# Binding a strand edge and a hydrophobic surface on a Streptomyces dehydrogenase

This site on a Streptomyces dehydrogenase poses a double chemical problem. An exposed strand edge offers backbone groups that need hydrogen-bond partners, while the nearby helices and loops present greasy side chains among charged ones.

Target sequence: MADWNTSDIPDQRGRVVVVTGANSGLGYVTARELARKGARVVLACRSEARGAEAGDRLAAELPGAEVELGRLDLGTSAP

Starting binder, a 70-residue miniprotein: MNFTVRVEKKKNGVNLYLFDGDREHAAHEIPVDGKKLTINVYPYSPYFDDEEVILKVVLLMLREMFKFLQ

Modelled complex:
Amino acid sequence: MADWNTSDIPDQRGRVVVVTGANSGLGYVTARELARKGARVVLACRSEARGAEAGDRLAAELPGAEVELGRLDLGTSAP
Amino acid sequence: MNFTVRVEKKKNGVNLYLFDGDREHAAHEIPVDGKKLTINVYPYSPYFDDEEVILKVVLLMLREMFKFLQ
């Protein structure tokens, strides 16, 4: 399969995507490209401050994107 | 750069491992649950400080993920 570009990502409207590690370069760009395709993205970070920073950056880059900050709480991951 | 992705199929999802030659640089854990998509991203090094490189890697990982999800 040839290399993808951003247009090859399937439409994500109606999907909720949780990305942990979203303040990393890979995590951020993963969330951004799915949000660009219409996904509602939840940025989950261990650091609340870094998560907010990533969310602000994403909202600035993609003003129409649906972005939430997720709480990466070690005790809430069921099971 | 010669990035490759090793795919590890698990009973409850798929793990994707990014290699540059013999060295693993990142992993994505993707539990398959059917309704919500979760991508656990583990970058193992600061190797990724060039956005063109990051985007190429992300696109490669997403391509493998969506092949598996289909």
């Amino acid at each position: 399969m040839a290399d993808w570009n951003t247009s090859d990502i399937p439409d994500q409207r109606g999907r909720v995507v949780v990305v942990t590690g979203a303040n990393s370069g890979l995590g951020y760009v993963t969330a951004r490209e799915l949000a660009r395709k219409g996904a509602r993205v939840v940025l989950a970070c261990r650091s609340e401050a870094r998560g907010a920073e990533a969310g602000d950056r994403l909202a600035a880059e993609l003003p129409g994107a649906e972005v939430e900050l997720g709480r990466l709480d070690l005790g809430t991951s069921a099971p | 750069m010669n990035f490759t992705v090793r795919v590890e199929k698990k009973k409850n999802g798929v793990n994707l491992y990014l290699f540059d030659g013999d060295r693993e640089h990142a992993a994505h854990e993707i539990p398959v649950d059917g309704k919500k998509l979760t991508i656990n991203v583990y970058p193992y090094s600061p190797y990724f400080d060039d956005e063109e490189v990051i985007l190429k890697v992300v696109l490669l990982m997403l391509r493998e993920m969506f092949k598996f999800l289909q």

Every structure and binding outcome here is a prediction, with no measurement behind it. Each mutant is built on and compared with the best design so far, and its changes carry forward only if it improves on that design.

## The binder's edge strand and helix

All told, the mutant with L to E at position 37, L to Y at 55, R to Q at 63 and F to M at 66 is predicted to bind far more weakly. Binder E37 gains a salt bridge to target R15 but leaves V17. The binder helix loses its hydrogen bond to the target's A2 backbone and its packing against I9, Q12 and E33, which probably outweighs the new charge pair.

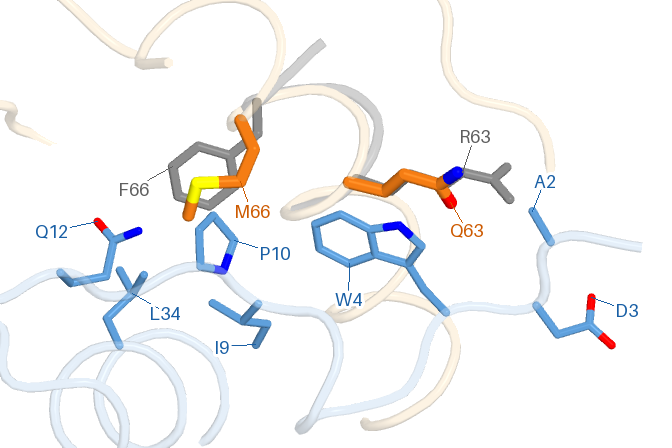
F to M at position 66 and R to Q at 63, with old side chains gray, new ones orange, and target residues including A2, W4 and Q12 blue. The close-ups each come from a single predicted structure, whose polar contacts are dashed; the text goes by what most predictions agree on, which may be fewer bonds.

When you put K to L at position 36 and R to V at 63 into the binder, predicted affinity falls. Binder residue 36 shifts from target V18 to V16. Valine at 63 still meets target W4, but its side chain cannot donate arginine's hydrogen bond to A2.

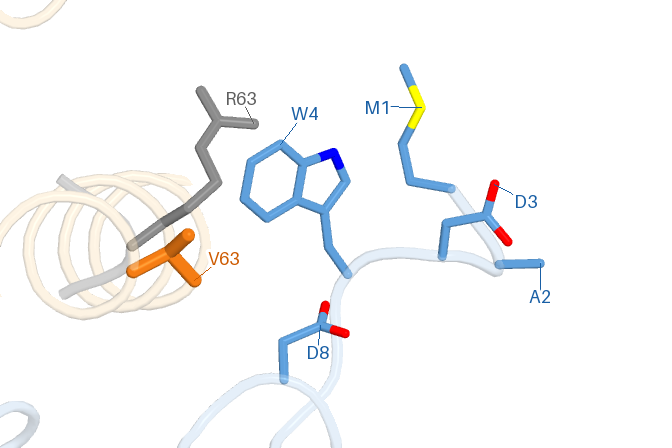
R to V at position 63, near target A2 and W4.

With L to P at position 55 and R to M at 63, the modelled interaction suffers. Proline gives up leucine's contacts with target T6 and E33 and may distort the helix, while methionine keeps target W4 but loses the A2 bond.

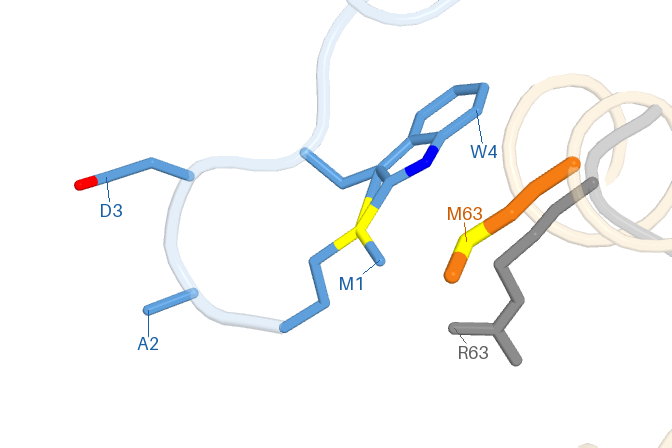
R to M at position 63, near target A2 and W4.

My prediction is that L to T at position 55 with L to K at 62 greatly weakens binding. Threonine only grazes the target, and lysine keeps target I9 but loses L34. A charge on this greasy patch is probably costly.

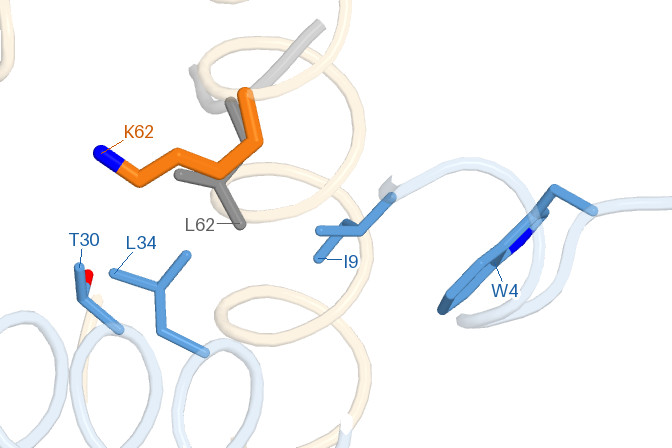
L to K at position 62, near target I9 and L34.

Overall, the mutant with N to M at position 40 and L to Y at 59 is expected to bind more weakly. Tyrosine adds contact with target T6 and a hydrogen bond to E33. However, methionine drops the side-chain bond to target T20, and binder R63 releases target A2, apparently a poor trade.

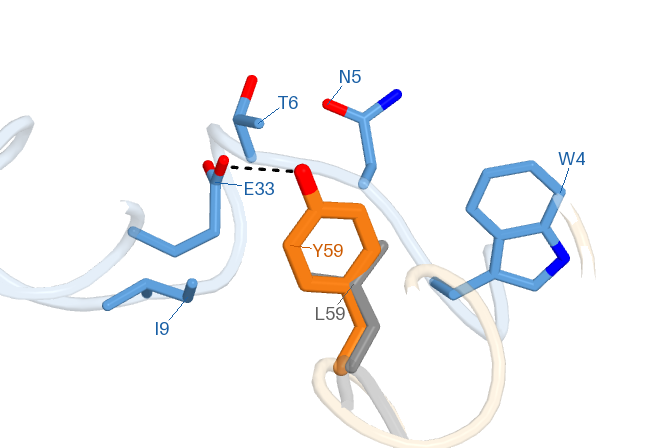
L to Y at position 59, near target W4, T6 and E33.

When you introduce L to Y at position 37, P to S at 43, E to K at 51 and R to M at 63, computed affinity falls sharply. No reliable binding arrangement emerges, so contacts cannot explain it. One suspect is the charge reversal at binder E51, formerly paired with target R32.

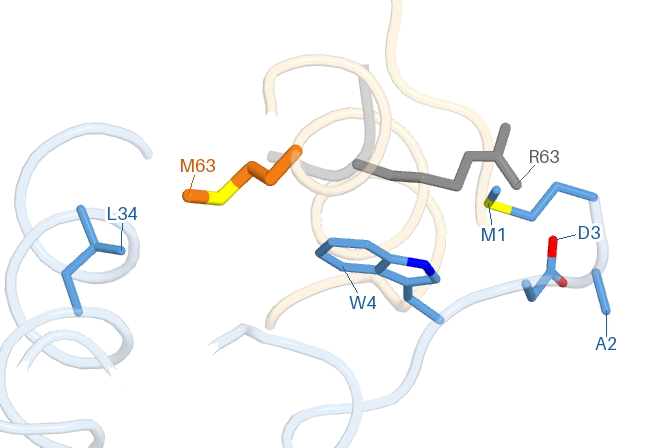
R to M at position 63, overlaid on the earlier design's pose near target A2 and W4.

## The hydrophobic surface around target W4 and L26

With L to A at position 37, V to S at 41, L to M at 59 and F to H at 66, the predicted interaction suffers badly. Alanine keeps the backbone bonds but loses target R15 and V17, serine merely brushes target T20, L26 and G27, and histidine loses target Q12 and L34. The smaller side chains probably bury too little hydrophobic surface.

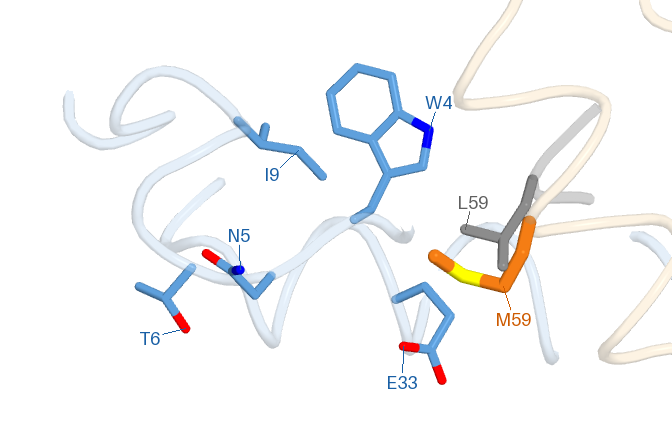
L to M at position 59, near target W4 and E33.

I expect F to L at position 48, L to S at 55, L to Y at 62 and F to V at 66 to weaken binding greatly. Leucine slips from target L26 to S24, and neither serine nor valine holds a lasting contact. Tyrosine reaches target P10 and hydrogen-bonds to Q12, seemingly too little compensation.

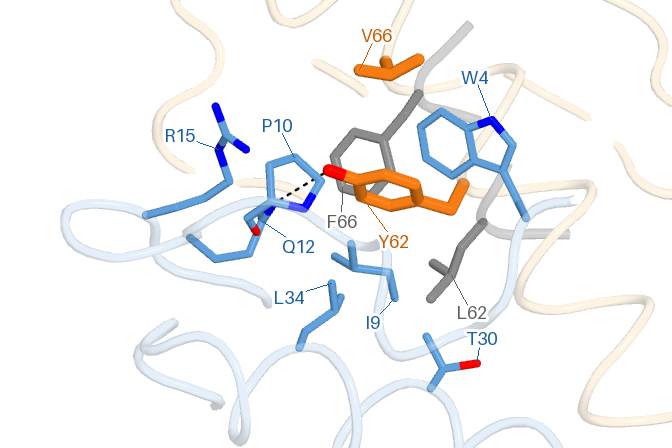
L to Y at position 62 and F to V at 66, near target P10, Q12 and L34.

Altogether, the mutant with I to F at position 54, V to N at 58, R to I at 63 and F to Q at 66 is predicted to bind far more weakly. Its placement is uncertain. Binder V58 and F66 originally cover greasy target residues such as L26 and W4, which polar amides may suit poorly.

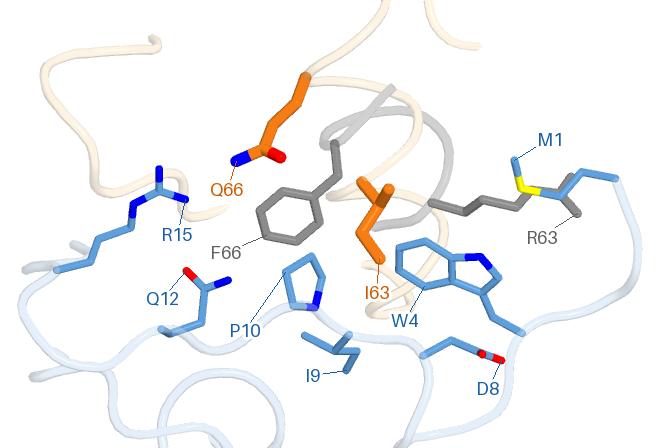
F to Q at position 66 and R to I at 63, overlaid on the earlier pose near target W4 and P10.

When you put in H to F at position 28 and L to P at 62, modelled affinity plunges. There is no trustworthy complex to inspect, but proline lacks a backbone NH and may break the helix where leucine meets target I9 and L34.

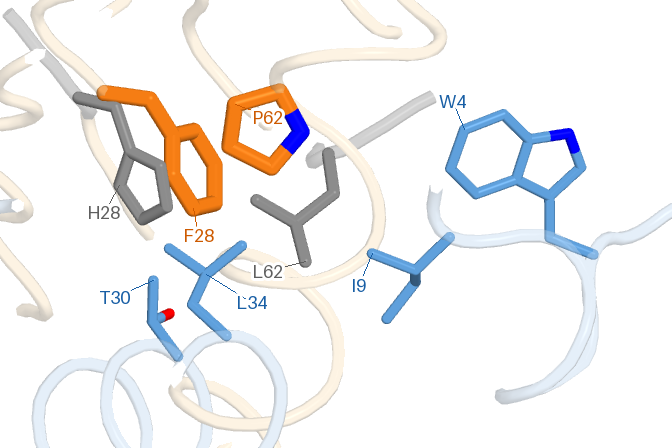
L to P at position 62 and H to F at 28, overlaid on the earlier pose near target I9, T30 and L34.

With A to V at position 26, F to Y at 48, L to F at 59 and R to H at 63, the computed interaction suffers greatly. Binder F59 adds target T6 and E33, but Y48 leaves target L26 and H63 lacks the A2 bond. Again, extra contact at 59 seems unable to cover losses elsewhere.

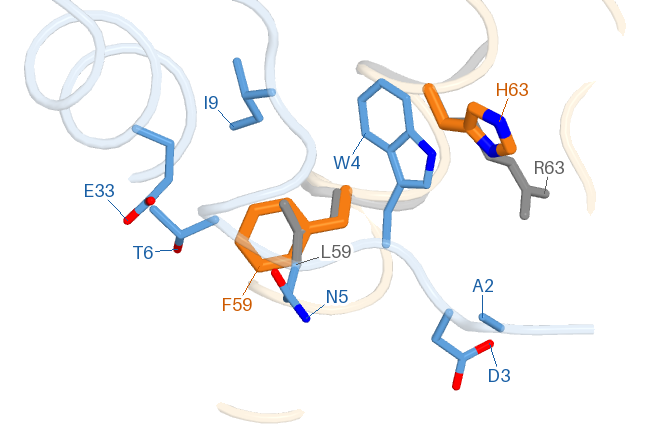
L to F at position 59 and R to H at 63, near target A2, W4 and E33.

My prediction is that K to L at position 36, L to W at 37, L to Q at 59 and R to Y at 63 weaken binding severely. Tryptophan preserves leucine's strand contacts, so suspicion falls on the helix. There, glutamine loses target W4 and I9, tyrosine loses the A2 bond, and binder L62 trades target I9 and L34 for W4.

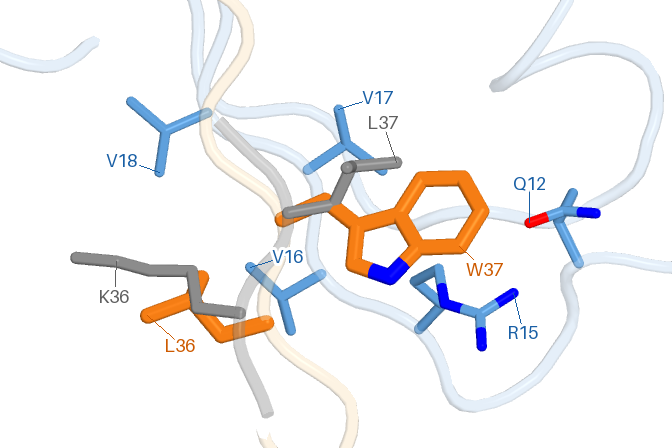
L to W at position 37 and K to L at 36, beside target R15 through V18.

All told, the mutant with A to V at position 26, V to T at 57, V to E at 58 and F to L at 66 is expected to bind more weakly. Glutamate hydrogen-bonds to target T30 but probably pays for shedding water beside L26 and V29. Leucine covers less than phenylalanine, missing target Q12 and L34. The starting binder remains the best design so far.

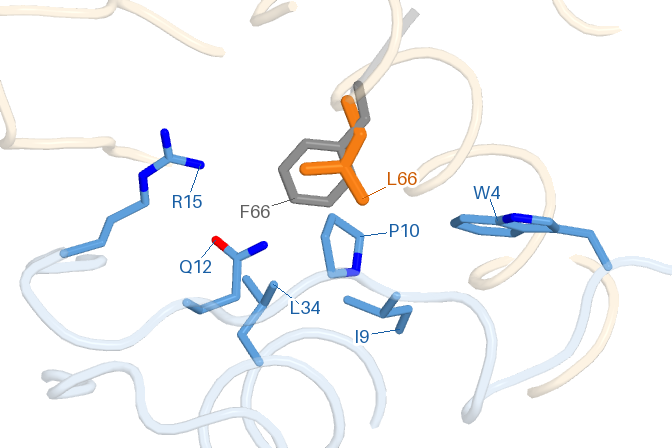
F to L at position 66, near target W4, Q12 and L34.

## The rim of the interface

When you put N to Q at position 40, P to I at 43, E to S at 51 and F to P at 66 into the binder, predicted affinity drops steeply. The mutant finds no dependable position on the target, so only the old contacts offer clues. Serine cannot keep the salt bridge to target R32, and proline removes the ring lying against target W4 while possibly fraying the helix.

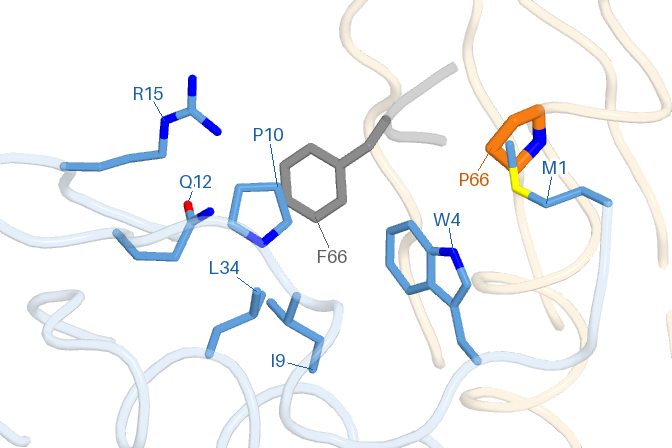
F to P at position 66, overlaid on the earlier pose near target W4, P10 and L34.

With M to P at position 1, H to R at 25, H to F at 28 and K to N at 35, the modelled interaction benefits. Asparagine hydrogen-bonds to the backbone of target G14, whereas lysine has no stable partner. Binder positions 1 and 25 stay off the target and 28 still only grazes target T30, so the new bond is a plausible cause, though not an isolated one. All four changes carry forward.

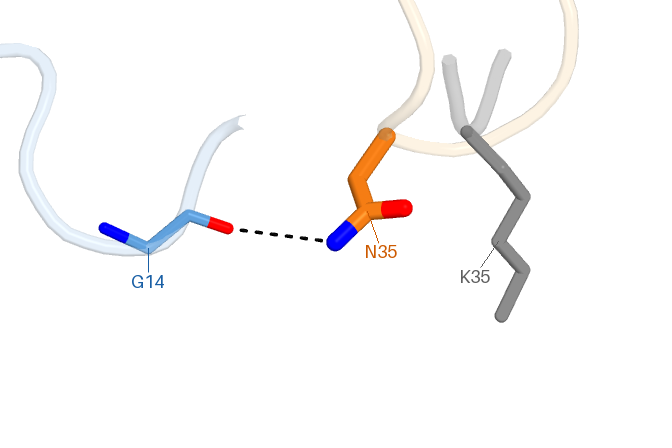
K to N at position 35, beside target G14.

I expect K to W at position 36 with F to Y at 48 to weaken binding. Tryptophan rests against target V16 and V18, which lysine only skims, but binder T38 loses V18. Tyrosine moves from target L26 to S24, and binder V57 also lets go of L26. Uncovering that leucine may cost more than the tryptophan adds.

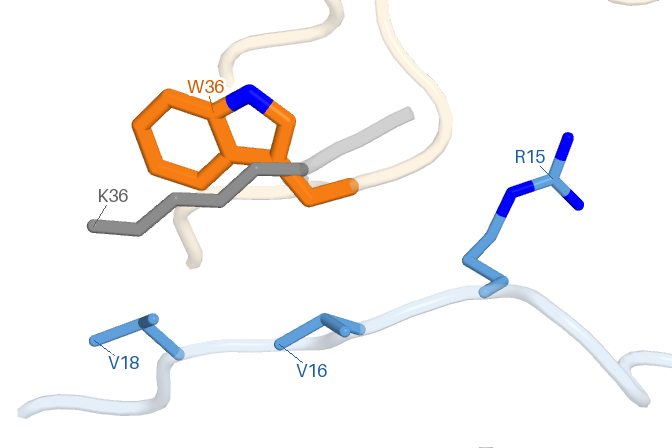
K to W at position 36, beside target R15, V16 and V18.

Overall, the mutant with Y to S at position 47 and L to K at 60 is predicted to bind more strongly. Leucine at 60 has no lasting target contact, while lysine's long, positive side chain forms a salt bridge with target D3. Contact with target I9 passes from binder L62 to F66. Position 47 stays off the target either way, so the charge pair is the likelier cause, although neither change is tried alone. Both carry forward.

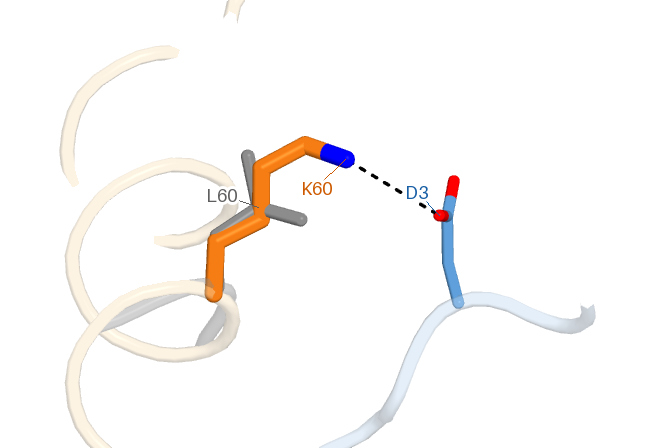
L to K at position 60, beside target D3.

## The interface as a whole

The best design overall, predicted to bind more strongly than the starting binder, carries P1, R25, F28, N35, S47 and K60.

Final binder: PNFTVRVEKKKNGVNLYLFDGDRERAAFEIPVDGNKLTINVYPYSPSFDDEEVILKVVLKMLREMFKFLQ

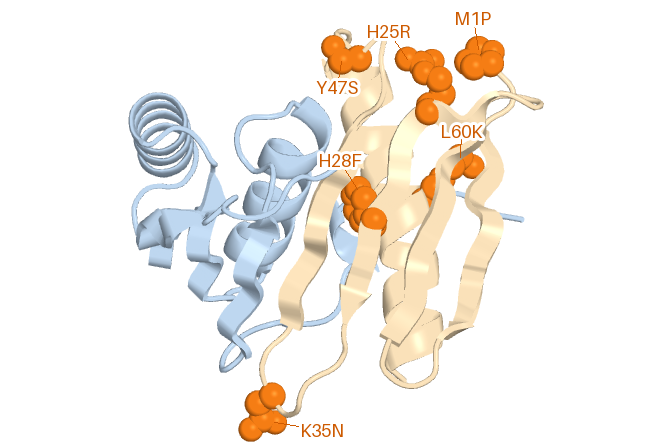
The final complex, with the target pale blue, the binder pale orange, and side chains that differ from the start as orange spheres.

Because changes always come in groups, each position's preference is an inference. The predictions favor a binder strand whose L37, I39 and V41 pair with the backbone of target V16, V18 and T20 while supplying hydrophobic side chains. They also favor covering target L26 with binder F48 and the branched I54, V57 and V58, keeping leucines at 55, 59 and 62, and spreading a phenylalanine at 66 across target W4, I9, P10, Q12 and L34.

Around this core, the predictions favor polar side chains with a partner: binder N40 with target T20, R63 with the target's A2 backbone, K60 with target D3, and E51 with a target arginine (R32 at first, R57 in the final model). Binder N35 may help too, though its bond to target G14 is not among the final contacts. They argue against proline in the binder helix, small or charged side chains on the greasy surface, tyrosine at 48, and new contacts bought at the expense of existing ones.